The surface we are looking at belongs to YhfU, an uncharacterized protein from Escherichia coli O6:H1. It offers a largely hydrophobic helical patch, a tyrosine on the adjoining loop, and a further loop rich in lysines. A nanobody of 126 residues covers it.

The target sequence: MKKIGVAGLQREQIKKTIEATAPGCFEVFIHNDMEAAMKVKSGQLDYYIGACNTGAGAALSIAIAVIGYNKSCTIAKPGIKAKDEHIAKMIAEGKVAFGLSVEHVEHAIPMLINHLK

The starting nanobody: EVQLVESGGGLVQPGGSLRLSCAASGRTFSIITQAWYRQAPGKGRELVAGIVSDGTIVYADSVKGRFTISRDNAKNTLYLQMNSLRPEDTAVYYCVATVERDDDDEDDYDDLEEYWGQGTLVTVSS

Backbone model:
Amino acid sequence: MKKIGVAGLQREQIKKTIEATAPGCFEVFIHNDMEAAMKVKSGQLDYYIGACNTGAGAALSIAIAVIGYNKSCTIAKPGIKAKDEHIAKMIAEGKVAFGLSVEHVEHAIPMLINHLK
Amino acid sequence: EVQLVESGGGLVQPGGSLRLSCAASGRTFSIITQAWYRQAPGKGRELVAGIVSDGTIVYADSVKGRFTISRDNAKNTLYLQMNSLRPEDTAVYYCVATVERDDDDEDDYDDLEEYWGQGTLVTVSS
């Protein structure tokens, strides 16, 4: 069972959305950004999801530093919803750390989770 | 676009100290993460220390307590103070910045870019 660390804003809502979208598919842990990023780096978590106002900065800064630029991406930004094709491409490229702006949590998280399951 | 220039490398004896500097120029307001990476001969690049825009700092376990990352925002300069140096710290040290691109293109999600300096050699040897 794959394990997801959720950090940043609306992390309780993100956890609920994951569990509703893919019941029984993931273990979801709410962490601060440093703890989640370090656990992904060590292999204790499979994925990092972080939400903030911009979808990158505060949501991904620690993940980029700890997990790596080449494993991090943004899936939704202010005014621009997540796209299925983009998420598929990022996962195919080996991304494991995903940032999004909080306004898109209800749309983007189900889309991401359906690709990860 | 960001340009990064490292300085401060050199030859030092075990137990010695060095201070690395990295001057950043260009669109520095778009930087979200700055870090030092190192690459020892025949090995891959590894994180040494990082600092994010809010001031949060991360260190590799191998350097905790010996190295200190800091940033002078007025000079756009990143520093790495390296104390108690060991032969295994011998490497080319790179300054790295990740930027968030400032665009609103609905079809362009490629909004993170990574920039690397040229590197500065640190040799720790008797």

Numbering runs sequentially along each chain, without an antibody scheme. Every structure and effect here is computed, and none has been confirmed by experiment. Each mutant is built on the best design so far, the incumbent, and compared with it.

## Mutant 1

We begin with Thr33Ser/Glu100Asp. In CDR1, Thr33 hydrogen-bonds to the backbone of target Ser61 and rests against Ile64 and Ala65; in CDR3, Glu100 touches target Ala56.

Note that this pair weakens predicted affinity, so the starting design stays. No reliable pose emerges. Shorter side chains may lose their reach, but we cannot say which matters.

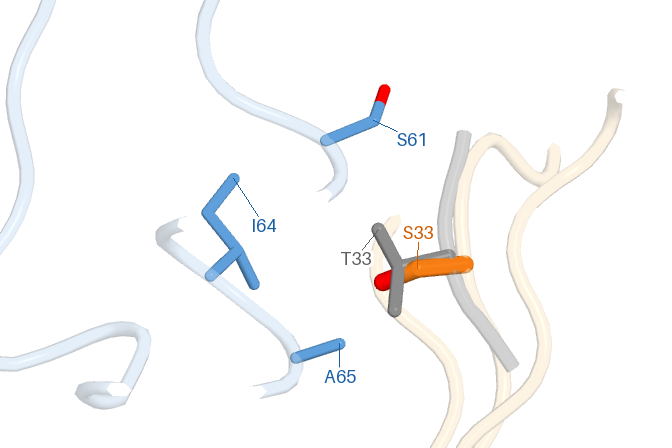
Thr33Ser beside target Ser61, Ile64 and Ala65, with the old side chain gray, the new one orange and target residues blue. Throughout, dashed lines are the polar contacts of just the one model drawn; the discussion ignores those that don't recur across predictions.

## Mutant 2

In Thr28Ile/Asp110Asn/Glu114Gln, only Glu114 starts with a steady partner, target Tyr69.

For this mutant, computed affinity improves, and it becomes the incumbent. Gln114 keeps that contact, Asn110 grazes the same tyrosine, and Ile28 finds no lasting partner. Removing two charges from a very acidic CDR3 may help.

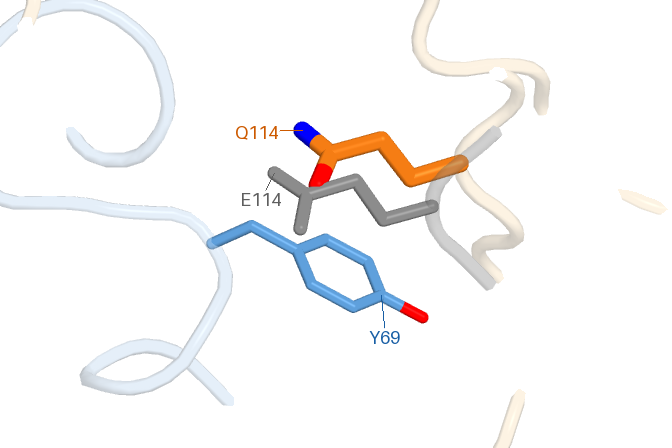
Glu114Gln beside target Tyr69.

## Mutant 3

Next comes Thr33Val/Thr98Val/Asp111Asn. Thr33 now only brushes target Ser61 and Ala65. In CDR3, Thr98 lies against target Ile64 and Tyr69, and Asp111 forms a salt bridge with target Lys77.

Modeling suggests that the binder gains affinity, and we carry all three forward. Val33 settles onto target Ser61, Ile64 and Ala65, Val98 keeps the same partners, and the salt bridge disappears. Either added hydrophobicity or reduced charge could be responsible.

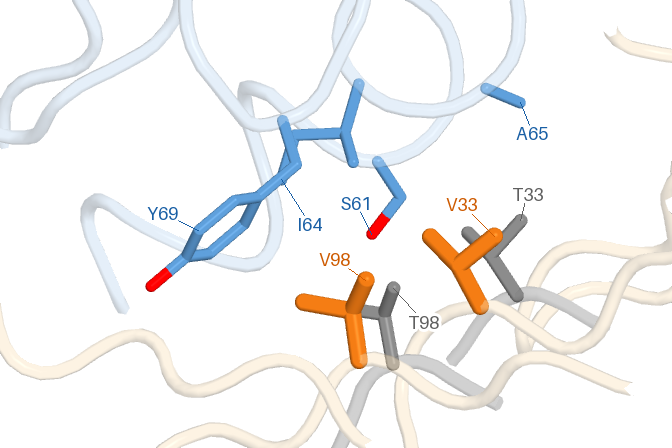
Thr33Val/Thr98Val with target Ser61, Ile64, Ala65 and Tyr69.

## Mutant 4

Asn111Tyr/Glu113Phe changes two lightly engaged CDR3 residues: Asn111 skims target Thr74 and Lys77, and Glu113 skims target Tyr69.

Predicted binding afterward is about the same, so the incumbent stays. Tyr111 meets target Thr74, Lys77 and His86, but binder residues 108 and 109 lose hydrogen bonds, perhaps canceling the gain.

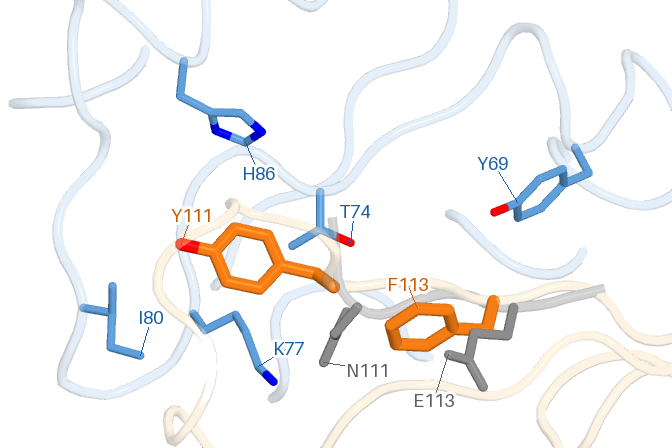
Asn111Tyr/Glu113Phe with target Tyr69, Thr74, Lys77, Ile80 and His86.

## Mutant 5

Now take Val33Thr/Glu106Pro/Leu112Arg. Val33 sits on the target helix. In CDR3, Glu106 grazes target Ile80 and Lys83, and Leu112's backbone hydrogen-bonds to target Tyr69.

Set against the incumbent, its modeled binding is indistinguishable, and we leave it behind. Arg112 keeps the backbone bond, reaches target Ile64 and hydrogen-bonds to Thr74. Lost packing at binder positions 33 and 109 may offset that.

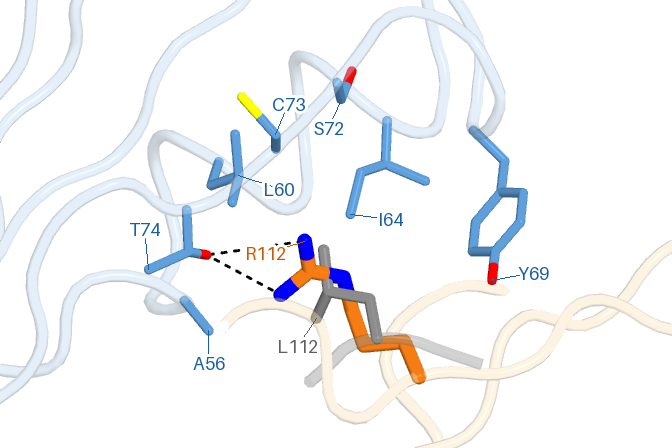
Leu112Arg among target residues including Ile64, Tyr69 and Thr74.

## Mutant 6

Val33Leu/Val52Tyr/Glu113Leu involves all three CDRs. Val33 contacts target Ser61, Ile64 and Ala65; Val52, in CDR2, contacts target Ser61 and Ile62; Glu113 brushes target Tyr69.

Once these are in place, the binder is predicted to bind far more loosely, and the incumbent stands. There is no trustworthy pose, but larger residues at 33 and 52 plausibly crowd the helix.

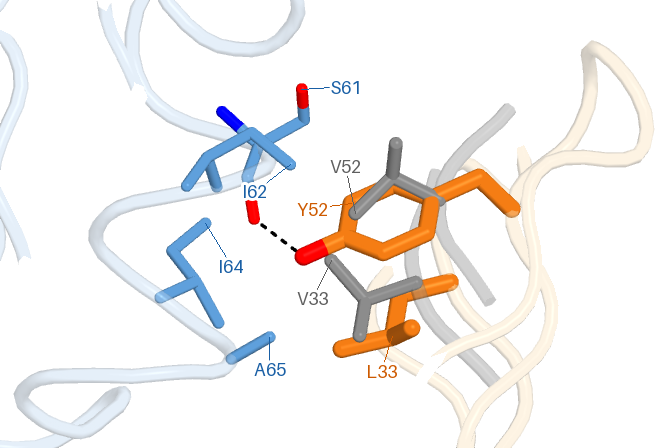
Val33Leu/Val52Tyr with target Ser61, Ile62, Ile64 and Ala65.

## Mutant 7

Consider Thr56Ile/Glu106Asp/Tyr109Asp. Thr56, in CDR2, touches target Ile62, and Glu106 skims the lysine-rich loop. Tyr109 spreads across target Ile80 through Lys83 and His86, hydrogen-bonding to the Lys81 backbone.

Notice that this leaves predicted affinity about as it is, so nothing carries forward. Ile56 keeps its neighbor, while Asp109 trades the ring's contacts for a salt bridge to target Lys89, which may compensate.

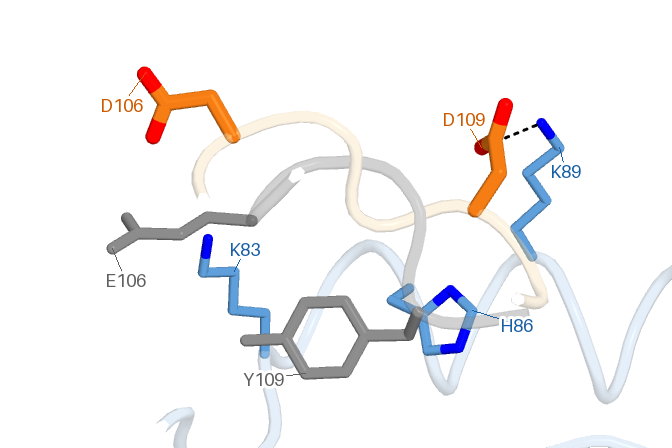
Glu106Asp/Tyr109Asp with target Lys83, His86 and Lys89, the old binder overlaid on the new pose.

## Mutant 8

In Val33Thr/Val98Ile/Asn110Asp, both valines start against target Ile64 and nearby residues, while Asn110 makes glancing contacts around target Thr74 and His86.

For this mutant, computed affinity holds roughly steady, and the incumbent remains. Thr33 hydrogen-bonds to the target Ser61 backbone, and Ile98 keeps valine's partners. These positions seem to tolerate such modest changes.

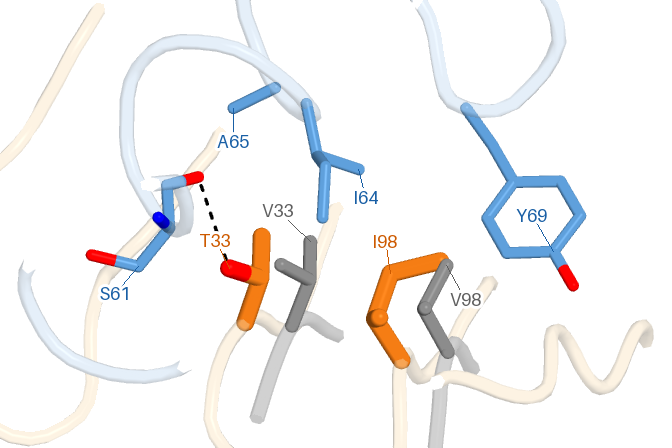
Val33Thr/Val98Ile with target Ser61, Ile64, Ala65 and Tyr69.

## Mutant 9

Val52Ser/Tyr109Asp/Glu113Asn replaces the valine on target Ser61 and Ile62, the tyrosine on the lysine-rich loop, and the glutamate near target Tyr69.

Modeling suggests a large loss of affinity, so we keep the incumbent. The pose is uncertain. Since Asp109 is tolerated in mutant 7, suspicion falls on lost packing at 52, though nothing isolates it.

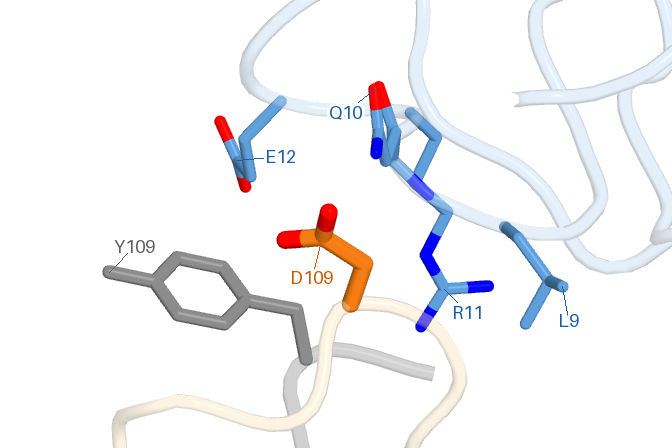
Tyr109Asp with target Leu9, Gln10, Arg11 and Glu12, the old binder overlaid on the new pose.

## Mutant 10

Glu106Gln/Glu113Val/Gln114Val alters two glutamates that hardly reach the target, and a glutamine resting on target Tyr69.

Predicted binding after these substitutions is weaker, and they are dropped. Gln106 meets target Ile80 and Val114 still touches Tyr69. However, that tyrosine loses its contact with binder Val98 and its hydrogen bond to the Leu112 backbone, which may explain the decline.

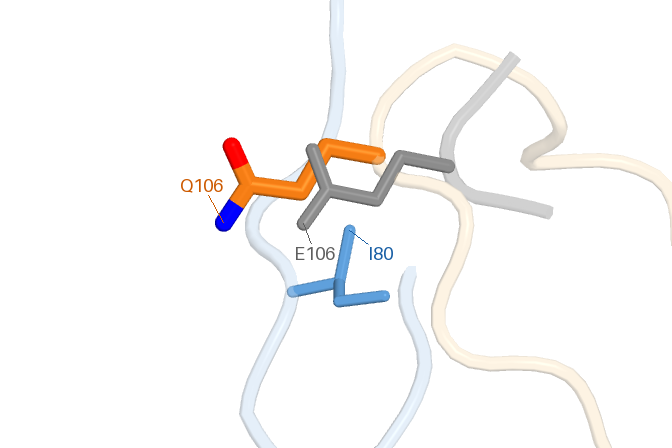
Glu106Gln beside target Ile80.

## Mutant 11

With Val98Thr/Leu112Arg we revisit those two partners of target Tyr69; Val98 also touches target Ile64.

Compared with the incumbent, modeled binding proves much the same, so neither is kept. Thr98 lets go of target Ile64, while Arg112 picks it up and hydrogen-bonds to target Thr74, possibly an even trade.

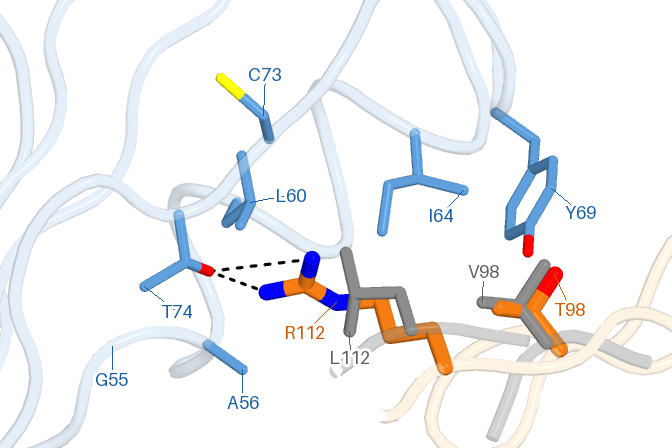
Val98Thr/Leu112Arg among target residues including Ile64, Tyr69 and Thr74.

## Mutant 12

Next is Ser53Gly/Asn111Pro/Gln114Glu. Ser53, in CDR2, brushes target Ser61, Asn111 skims target Thr74 and Lys77, and Gln114 leans on target Tyr69.

With these installed, the binder is expected to bind about as before, and the incumbent holds. Gly53 has no steady contact, Pro111 rests on target Thr74, and Glu114 retains the tyrosine. Gains and losses elsewhere appear to balance.

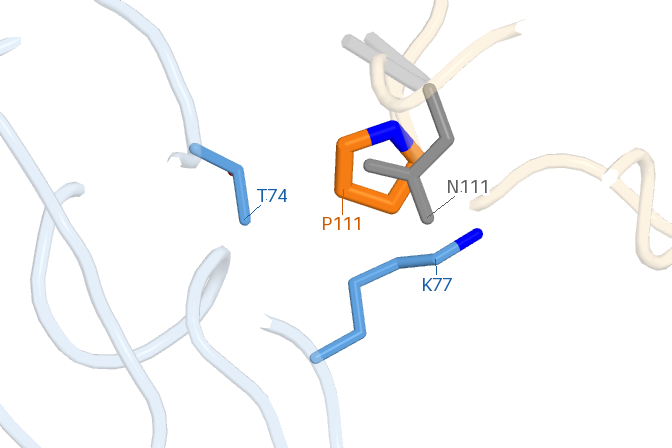
Asn111Pro with target Thr74 and Lys77.

## Mutant 13

In Val58Phe/Tyr109Leu, the CDR2 valine starts against target Met34 and Val66, and the tyrosine against target Ile80 through Lys83 and His86.

Note that this pair improves predicted affinity, giving us a new incumbent. Phe58 covers target Met34, Ile62 and Ala65, and Leu109 nestles among target Ile75, Ala76, Lys77, Ile80 and His86. Binder framework residues Tyr37 and Leu47 also reach target Ala65. Better hydrophobic fit is a likely reason, at either site or both.

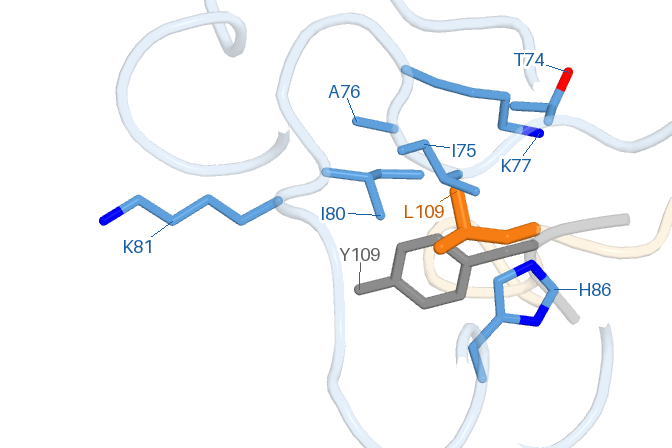
Tyr109Leu among target residues including Ile75, Ala76, Lys77, Ile80 and His86.

## Mutant 14

Val52Thr/Phe58Val/Leu109Tyr reverses that pair, with the contacts we just saw, and changes Val52, now on target Ala58 and Ser61.

For this mutant, computed affinity declines, and the incumbent stays. The pose shifts, Val58 and Tyr109 resume their former contacts, and the framework leaves target Ala65. The reversals could explain this without any harm from Thr52.

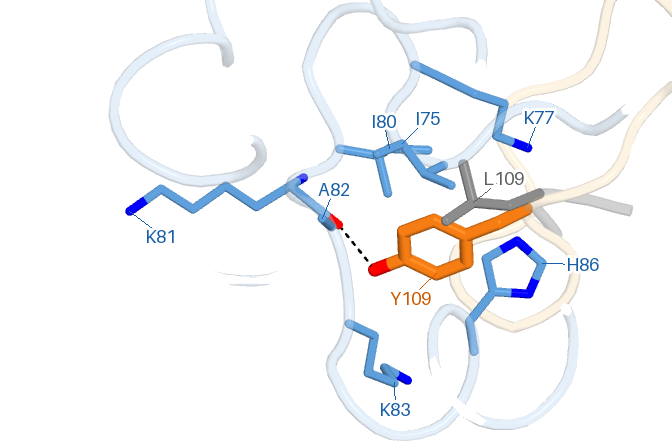
Leu109Tyr among target residues including Ile80, Lys81, Lys83 and His86.

## What this surface asks for

The best design overall is mutant 13, carrying Thr28Ile/Thr33Val/Val58Phe/Thr98Val/Tyr109Leu/Asp110Asn/Asp111Asn/Glu114Gln. Its interface is confidently modeled, and its predicted binding is far better than the starting design's.

Its sequence: EVQLVESGGGLVQPGGSLRLSCAASGRIFSIIVQAWYRQAPGKGRELVAGIVSDGTIFYADSVKGRFTISRDNAKNTLYLQMNSLRPEDTAVYYCVAVVERDDDDEDDLNNLEQYWGQGTLVTVSS

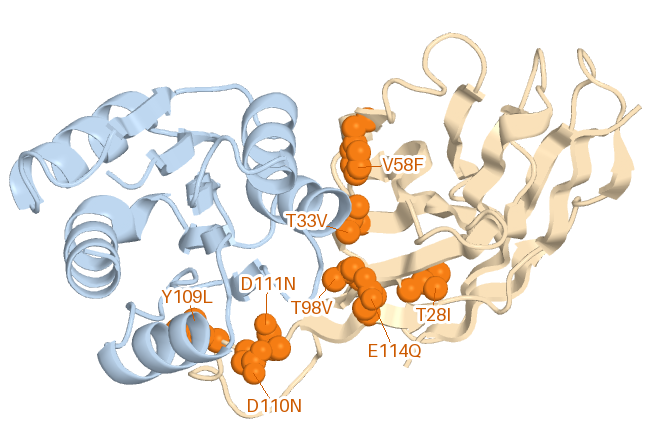
The whole final complex, target pale blue and binder pale orange, with side chains that differ from the start as orange spheres.

The predictions favor compact side chains against the target helix: valine or threonine at binder position 33, either of those or isoleucine at 98, and valine at 52. They favor Phe58, reaching target Met34 and Ile62, together with Leu109, beside target Ile75 and Ile80. The preferred pose sets the framework against target Ala65 and keeps backbone hydrogen bonds from binder Asp108 to target Lys77 and from binder Leu112 to target Tyr69.

Neutral amides at binder positions 110, 111 and 114 accompany predicted gains, although removing charge does not always help, and neither does adding contacts. With the caution that no substitution is tested alone, the predictions argue against serine or bulkier side chains at 33 and 52, and against loosening the hold on target Tyr69.